Fitting a nanobody to an oxidoreductase dimerisation domain

A binder for this site has to cover a hydrophobic patch of helix and strand while satisfying the backbone groups and charged side chains around it. Burying nonpolar surface is favorable, but stripping water from a polar group is costly unless a new partner replaces it.

The target is a pyridine nucleotide-disulphide oxidoreductase dimerisation domain-containing protein from Actinomycetota, possibly one domain of it: MLVSTHYYSDVAYGWALEDTTSFCKLLADRSTRTLVGAHIIGPHASSLIQQLIQGIRYDRTIDEMATGQYYIHPALGEVIENALLGFGAA

The starting binder is a nanobody of 118 residues: QVQLQESGGGLVQPGGSLRLSCAASGSISEALAMGWYRQVPGKERELVATININGNTRFADSARGRFTISRGNAKNTVYLQMNNLKPEDTAVYYCWSLWDSPLLEATWGQGTQVTVSS

Predicted complex (target, then binder):
């Protein structure tokens, strides 16, 4: 099982909010590189997790979710992008 | 609170078949995805097969071509048909589900033992 954790403060928008405790933790299967679960703790968690729900509905891998779309900068959604990239390349 | 109940495990000879069943209770919504993971003692739990709400399936390489996953007629029910079983398939098989909810937390069954030996 792969694990990737990124804090809101690791992206420009979250850093500007001075949020030092909120985070996104993702779990993925090593062989298929698909999500097993997600934990987002912090403001706007339900809005942020919606990206992952859509990815699962359309059968995307963590790699496809990370690089198959453009993430707006600066925006809090970059926490999800960074958490997905944090699994590393296949 | 969602709970998963697995059944269908057991002892089978190499080359044999088993069908695992899993049903979720405690939710009126449909699961975003369901499937099966397995664990051999001392190793991490690994994916066997999953099926999402749209019917898309994924398989571990070791299961592809031998195993089939399907949703049942009953809401939040999934079946794993395992054919041409090998001793390497011996493990505890766990039902897994993800829910279309703000938490996106995995729910796990208690596990059912599958043993393949002569």
């Amino acid at each position: 099982m792969l694990v990737s954790t990124h804090y809101y403060s690791d992206v420009a928008y979250g850093w500007a909010l001075e949020d030092t405790t909120s985070f996104c933790k993702l779990l993925a299967d090593r062989s298929t590189r698909t999500l097993v679960g997600a934990h987002i703790i912090g403001p706007h968690a339900s809005s942020l997790i919606q990206q992952l729900i859509q990815g699962i509905r359309y059968d995307r891998t963590i790699d496809e979710m990370a690089t198959g779309q453009y993430y707006i900068h600066p925006a809090l959604g970059e926490v999800i992008e960074n958490a997905l990239l944090g699994f590393g390349a296949a | 609170q969602v709970q998963l109940q697995e059944s269908g495990g057991g002892l089978v000879q190499p080359g044999g078949s088993l069908r695992l069943s899993c049903a979720a209770s405690g939710s009126i919504s449909e699961a975003l995805a369901m499937g099966w993971y397995r664990q051999v003692p001392g190793k991490e739990r690994e994916l066997v097969a999953t099926i999402n709400i749209n019917g898309n399936t994924r398989f571990a390489d070791s299961a592809r071509g031998r195993f089939t996953i399907s949703r049942g007629n009953a809401k939040n029910t999934v079946y794993l048909q395992m054919n041409n079983l090998k001793p390497e398939d011996t493990a505890v098989y766990y039902c897994w589900s993800l829910w279309d909810s703000p938490l996106l937390e995995a729910t796990w069954g208690q596990g059912t033992q599958v043993t393949v030996s002569s």

All structures and binding changes here are computed, and none is confirmed by measurement. Numbering runs sequentially along each chain, without an antibody scheme. Each trial mutates the template, meaning the best design so far.

The first trial, p.Pro102Ile/p.Ala106Ile, is predicted to bind far worse than the template. In the binder's CDR3 loop, Pro102 grazes target Ser46 and Ile49, and Ala106 grazes target Val36. The variant cannot be placed reliably on the target. Added bulk may crowd the loop, but neither mutation is tested alone.

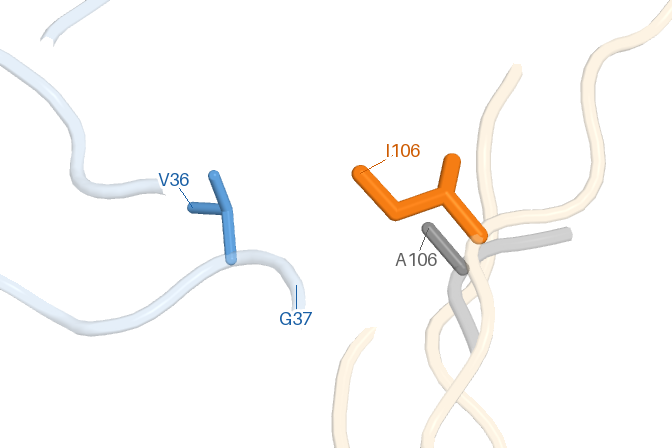
The p.Ala106Ile mutation near target Val36 and Gly37, with old side chains gray, new ones orange and target residues blue throughout the close-ups. Only one of the repeated predictions is pictured each time, with dashes for its possible hydrogen bonds; the text counts only contacts that most of the models share.

According to the model, p.Asn52Asp/p.Phe59Leu greatly decreases binding. In CDR2, Asn52 hydrogen-bonds to the backbone of target Ile56 and Arg57, while Phe59 only brushes target Thr32. No dependable complex emerges. Aspartate lacks the hydrogen-bond donor of asparagine, a plausible handicap if its partners are backbone carbonyls.

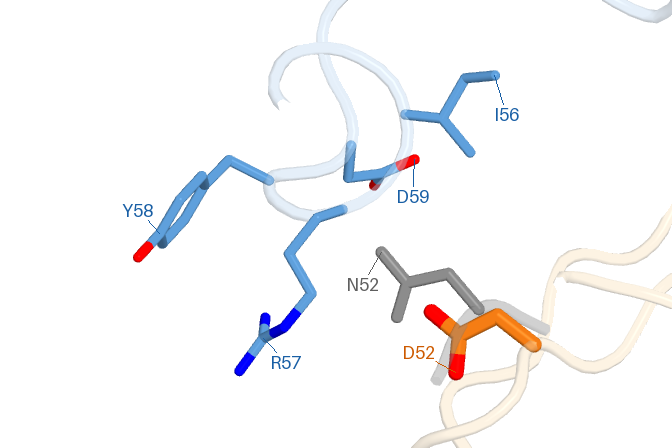
The p.Asn52Asp mutation beside target Ile56, Arg57, Tyr58 and Asp59.

When p.Arg58Leu/p.Leu103Val is introduced, predicted binding is severely weakened. Binder Arg58, in CDR2, rests against target Thr34 and engages target Asp59 through both a backbone hydrogen bond and a salt bridge. Leu103, in CDR3, skims target Ala38 and Ile49. The variant's position is uncertain, but a leucine side chain can supply neither polar interaction.

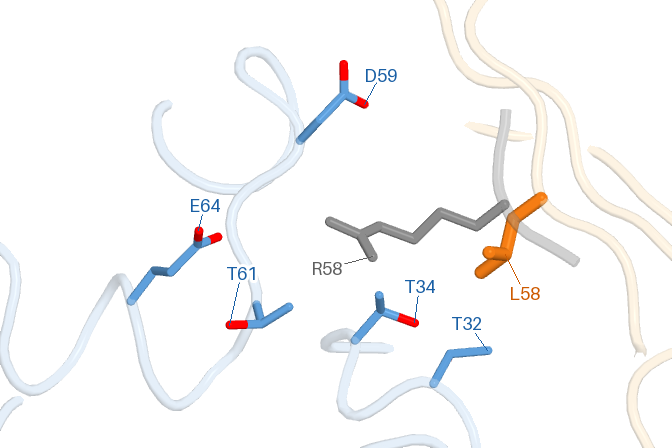
The p.Arg58Leu mutation with target Thr32, Thr34, Asp59, Thr61 and Glu64.

The p.Leu98Tyr variant's engagement with the target likely fades sharply. Leu98, in CDR3, lies against Val36 on the target's strand, and with tyrosine the model finds no convincing arrangement. The rigid aromatic ring is probably too large for this space.

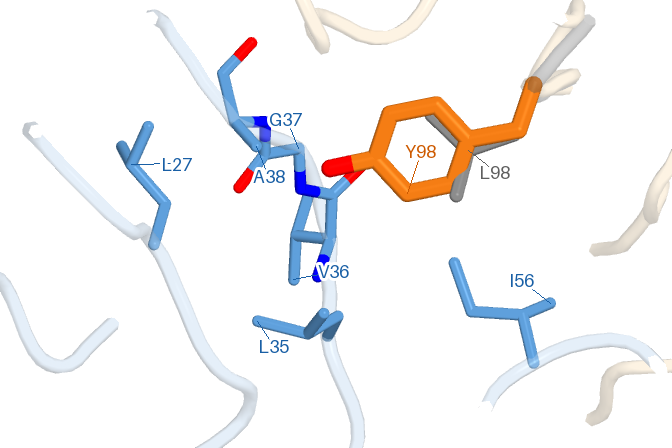
The p.Leu98Tyr variant laid onto the template's pose, with target Leu27, Leu35 to Ala38, and Ile56.

Against the template, p.Leu32Phe is expected to bind far worse. Leu32, in CDR1, nestles against Ile53, Ile56 and Arg57 of the target helix. Phenylalanine is also hydrophobic, yet gives no reliable complex, which suggests that shape matters as well as greasiness.

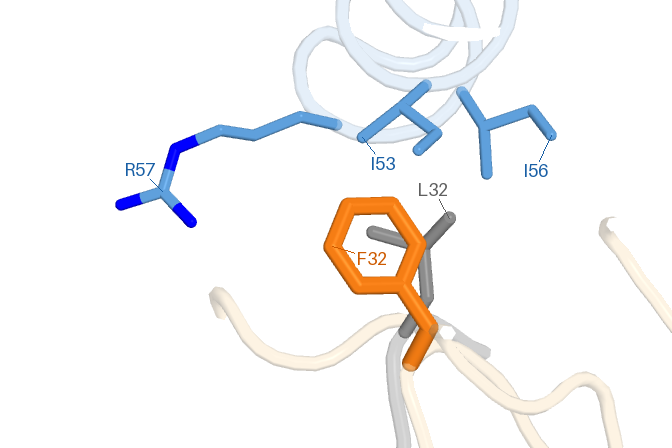
The p.Leu32Phe mutation facing target Ile53, Ile56 and Arg57.

In the model, p.Arg58Pro/p.Phe59Ile strongly decreases binding, and the docking becomes uncertain. Like leucine, proline cannot reproduce the bonds from binder Arg58 to target Asp59, and it may also distort the backbone. The isoleucine replaces a residue with only slight contact to target Thr32, though its share of the loss is unknown.

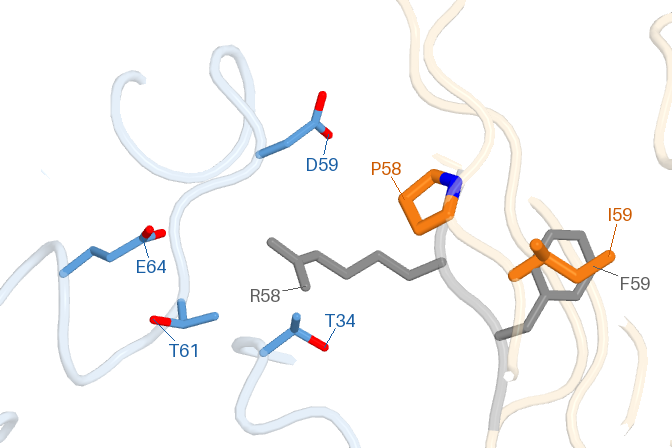
The p.Arg58Pro/p.Phe59Ile mutations near target Thr34, Asp59, Thr61 and Glu64.

Introducing p.Leu104His weakens predicted binding drastically. Leu104, in CDR3, sits among target Ala38, Ile49, Leu52, Ile53 and Ile56, and its backbone hydrogen-bonds to that of Ala38. The variant has no trustworthy placement. A flat, polar imidazole presumably fits this aliphatic pocket poorly.

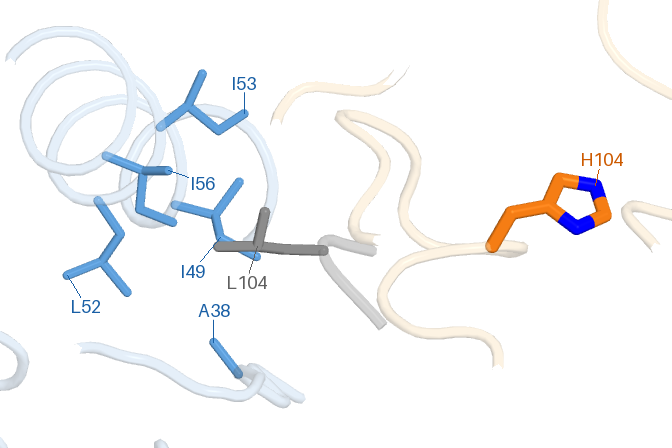
The p.Leu104His variant laid onto the template's pose, among target Ala38, Ile49, Leu52, Ile53 and Ile56.

With p.Leu98Ile/p.Asp100Glu, engagement with the target likely intensifies. Ile98 trades leucine's firm contact with target Val36 for light ones with Val36, Gly37 and Ile56. Also in CDR3, Glu100 keeps aspartate's contact with target Ile53 and adds a salt bridge to target Arg57, probably because it reaches one methylene farther. That bridge is an attractive explanation, but the mutations are not separated. The pair becomes part of the template.

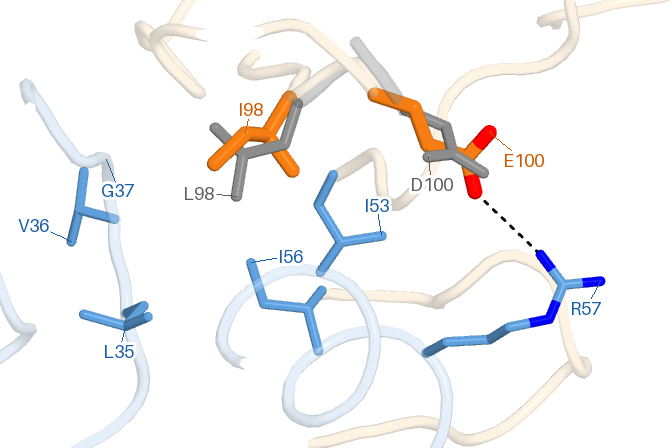
The p.Leu98Ile/p.Asp100Glu mutations with target Leu35, Val36, Gly37, Ile53, Ile56 and Arg57.

Compared with this template, p.Pro102Ser is predicted to bind far better. Neither proline nor serine holds a steady target contact here, and binder Leu104 even loses its packing against target Ala38, so the contacts do not explain the gain. Perhaps a small, polar residue lets CDR3 settle more comfortably, which the bulky isoleucine tried earlier might not. Ser102 is carried forward.

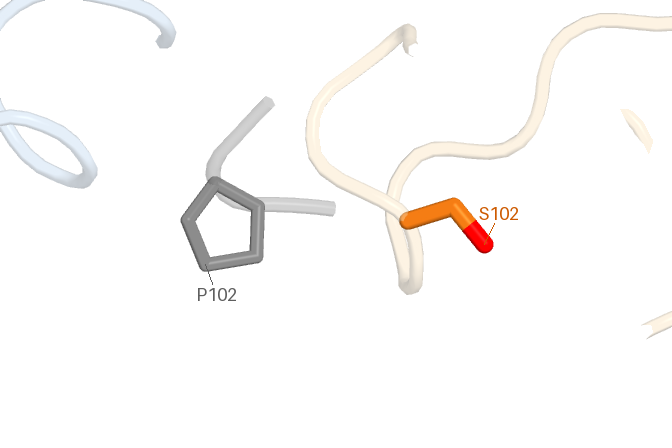
The p.Pro102Ser mutation, with the earlier binder laid onto the variant's pose and no target residue close enough to draw.

The model indicates that p.Leu104Tyr greatly decreases binding. Leucine fills the pocket formed by target Ile49, Leu52, Ile53 and Ile56, whereas the tyrosine variant cannot be positioned with confidence. Its ring and hydroxyl probably demand more room and polarity than the pocket offers.

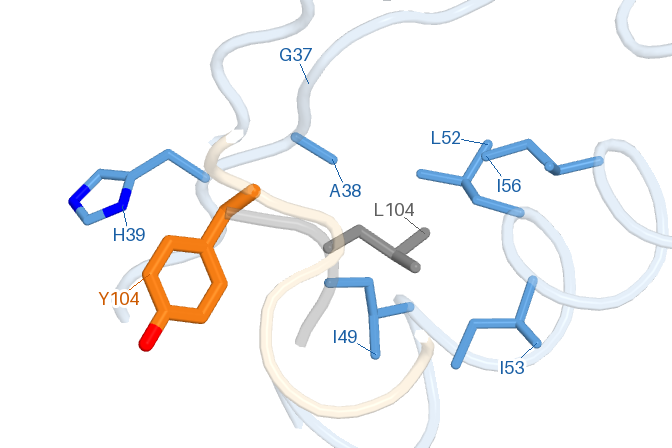
The p.Leu104Tyr mutation with target Gly37, Ala38, His39, Ile49, Leu52, Ile53 and Ile56.

When p.Leu32Phe is tried on the current template, predicted binding is much weakened. Phe32 retains leucine's contacts with target Ile53, Ile56 and Arg57. However, binder Asn52 loses its hydrogen bonds to the backbone of target Ile56 and Arg57, and binder Ile53 loses contact with that arginine. The larger ring seems to push CDR2 away, showing how a mutation can keep its own contacts at its neighbors' expense.

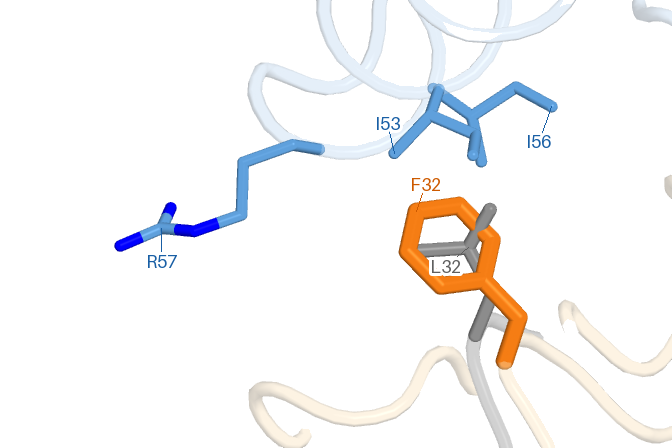
The p.Leu32Phe mutation against target Ile53, Ile56 and Arg57.

The p.Leu32Lys/p.Leu104Asp variant's engagement likely falls away steeply. Both of these binder leucines lie against the target helix, sharing its Ile53 and Ile56, and no credible complex forms with their replacements. Burying charges on this largely nonpolar surface is probably costly, although the blame cannot be divided.

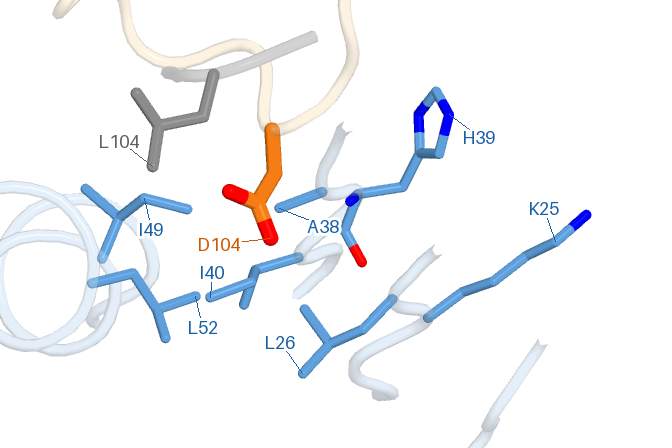
The p.Leu104Asp mutation laid onto the template's pose, with target Lys25, Leu26, Ala38, His39, Ile40, Ile49 and Leu52.

Relative to the template, p.Phe59Asn/p.Ile98Thr is computed to bind far worse. Binder Ile98 by now rests against target Ile56, and Phe59 still grazes target Thr32. The variant's placement is unresolved. Threonine keeps isoleucine's branching but offers less nonpolar surface, while losing the phenylalanine could unsettle the nanobody itself.

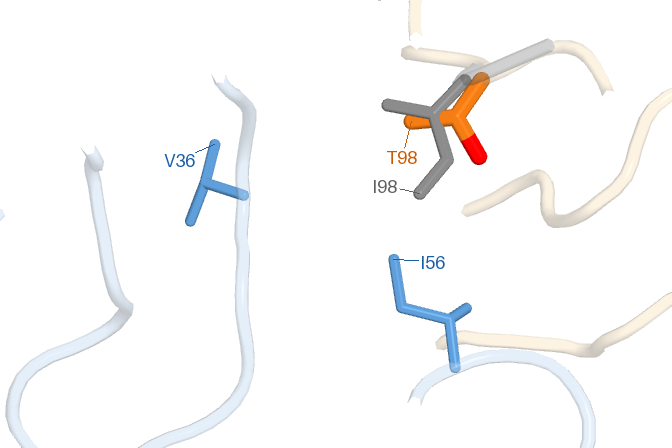
The p.Ile98Thr mutation laid onto the template's pose, near target Val36 and Ile56.

According to the model, p.Ala33Val/p.Glu100Gly sharply decreases binding. Val33, in CDR1, brushes target Ile56 just as alanine does. Gly100 forfeits the salt bridge to target Arg57 and most contact with target Ile53. The framework also shifts: Tyr37 exchanges its contact with target Val36 for a hydrogen bond to Asp29, while Glu44 and Leu47 lose hydrogen bonds to target Met1 and Asp29. New packing by binder Ile98 and Leu104 apparently does not compensate. The result fits a useful role for Glu100 without isolating it.

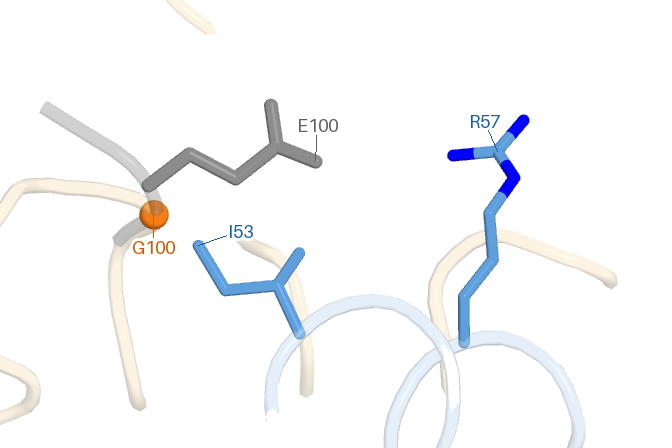
The p.Glu100Gly mutation beside target Ile53 and Arg57.

When p.Asn52Thr/p.Asn54Thr enters the template, predicted binding is greatly weakened. In CDR2, Thr54 preserves asparagine's hydrogen bond to the backbone of target Arg57. Thr52 instead leans on target Asp59, giving up the bonds to the Ile56 and Arg57 backbone. Position 52 is thus the likelier cause, perhaps needing both the reach and the donor of an amide.

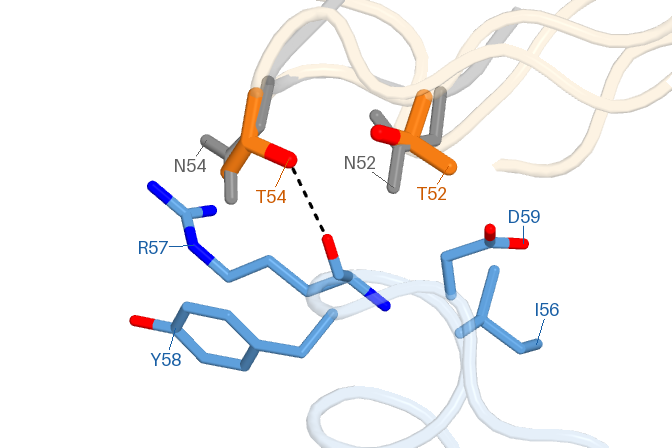
The p.Asn52Thr/p.Asn54Thr mutations along target Ile56, Arg57, Tyr58 and Asp59.

Engagement by the p.Leu32Asn/p.Leu104Phe variant likely drops steeply, and its orientation is uncertain. Asparagine puts a polar group where binder Leu32 covers target Ile53 and Ile56, and phenylalanine brings a ring to the pocket that holds binder Leu104. Either mismatch could be enough.

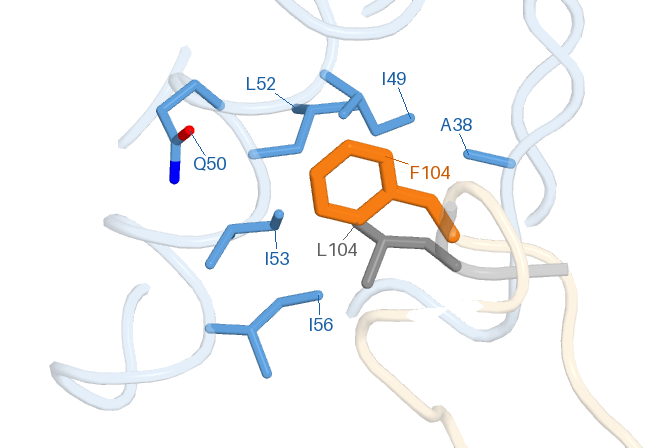
The p.Leu104Phe mutation laid onto the template's pose, with target Ala38, Ile49, Gln50, Leu52, Ile53 and Ile56.

Versus the template, p.Leu103His/p.Ala106Thr is predicted to bind far worse. Binder Leu103 now sits firmly on target Ile49, whereas histidine only skims it and target Ala38 to Ile41. Thr106 gains a hydrogen bond to the backbone of target Val36, which alanine merely grazes. Other contacts appear too, but binder Leu32 leaves target Arg57, Tyr37 leaves target Val36, and Leu47 loses its hydrogen bond to target Asp29. An added bond seems unable to repay this rearrangement.

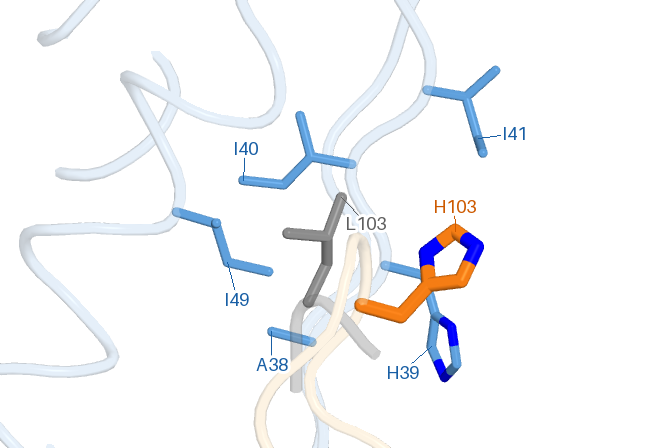
The p.Leu103His mutation near target Ala38, His39, Ile40, Ile41 and Ile49.

In the model, p.Ile53Glu/p.Leu104Ile greatly decreases binding. Binder Ile53 lies against target Arg57, so glutamate might seem a natural partner, and isoleucine matches the size of the pocket-filling Leu104. Yet no reliable complex results. Branching nearer the backbone may spoil the pocket fit, or glutamate may disturb CDR2, and this trial cannot distinguish the two.

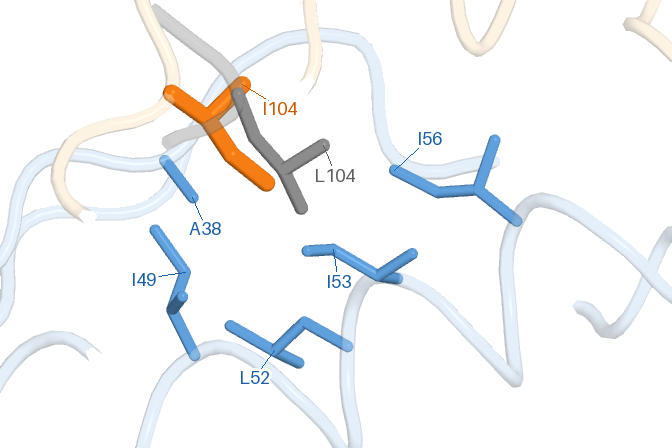
The p.Leu104Ile mutation among target Ala38, Ile49, Leu52, Ile53 and Ile56.

The best design overall carries p.Leu98Ile/p.Asp100Glu/p.Pro102Ser. It has a confidently modelled interface and is predicted to bind far better than the starting nanobody: QVQLQESGGGLVQPGGSLRLSCAASGSISEALAMGWYRQVPGKERELVATININGNTRFADSARGRFTISRGNAKNTVYLQMNNLKPEDTAVYYCWSIWESSLLEATWGQGTQVTVSS

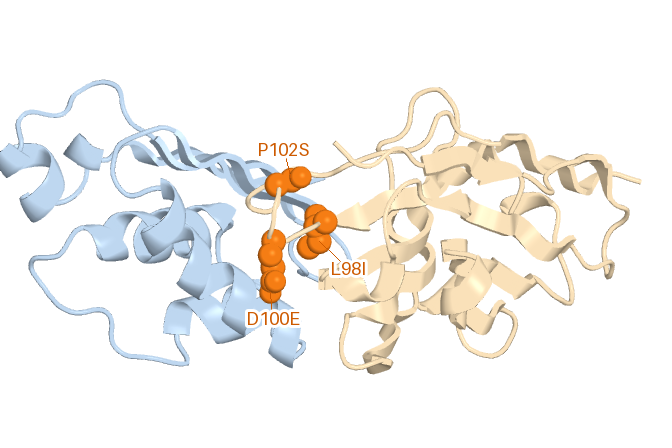
The whole final complex, with the target pale blue, the binder pale orange and the side chains that differ from the start as orange spheres.

For this target, the predictions favor aliphatic side chains on the hydrophobic patch. Binder Leu104 fills the pocket of target Ile49, Leu52, Ile53 and Ile56 while pairing with the Ala38 backbone, and Leu32, Ile98 and Leu103 cover the surrounding helix. Binder Tyr37, Trp96 and Trp108 meet target Val36, though they are never varied.

Around the patch, the predictions favor well-matched polar groups: binder Asn52 and a hydrogen-bonding residue at 54 for the backbone at the helix end, Glu100 for target Arg57, and Arg58 for target Asp59. Serine is preferred to proline at binder position 102 despite making no steady contact. The changes to avoid are aromatic rings at 32, 98 and 104 and, on the less direct evidence of paired mutations, polar or charged residues on the patch and the removal of the side chains at 52, 58 and 100 that bond to its rim.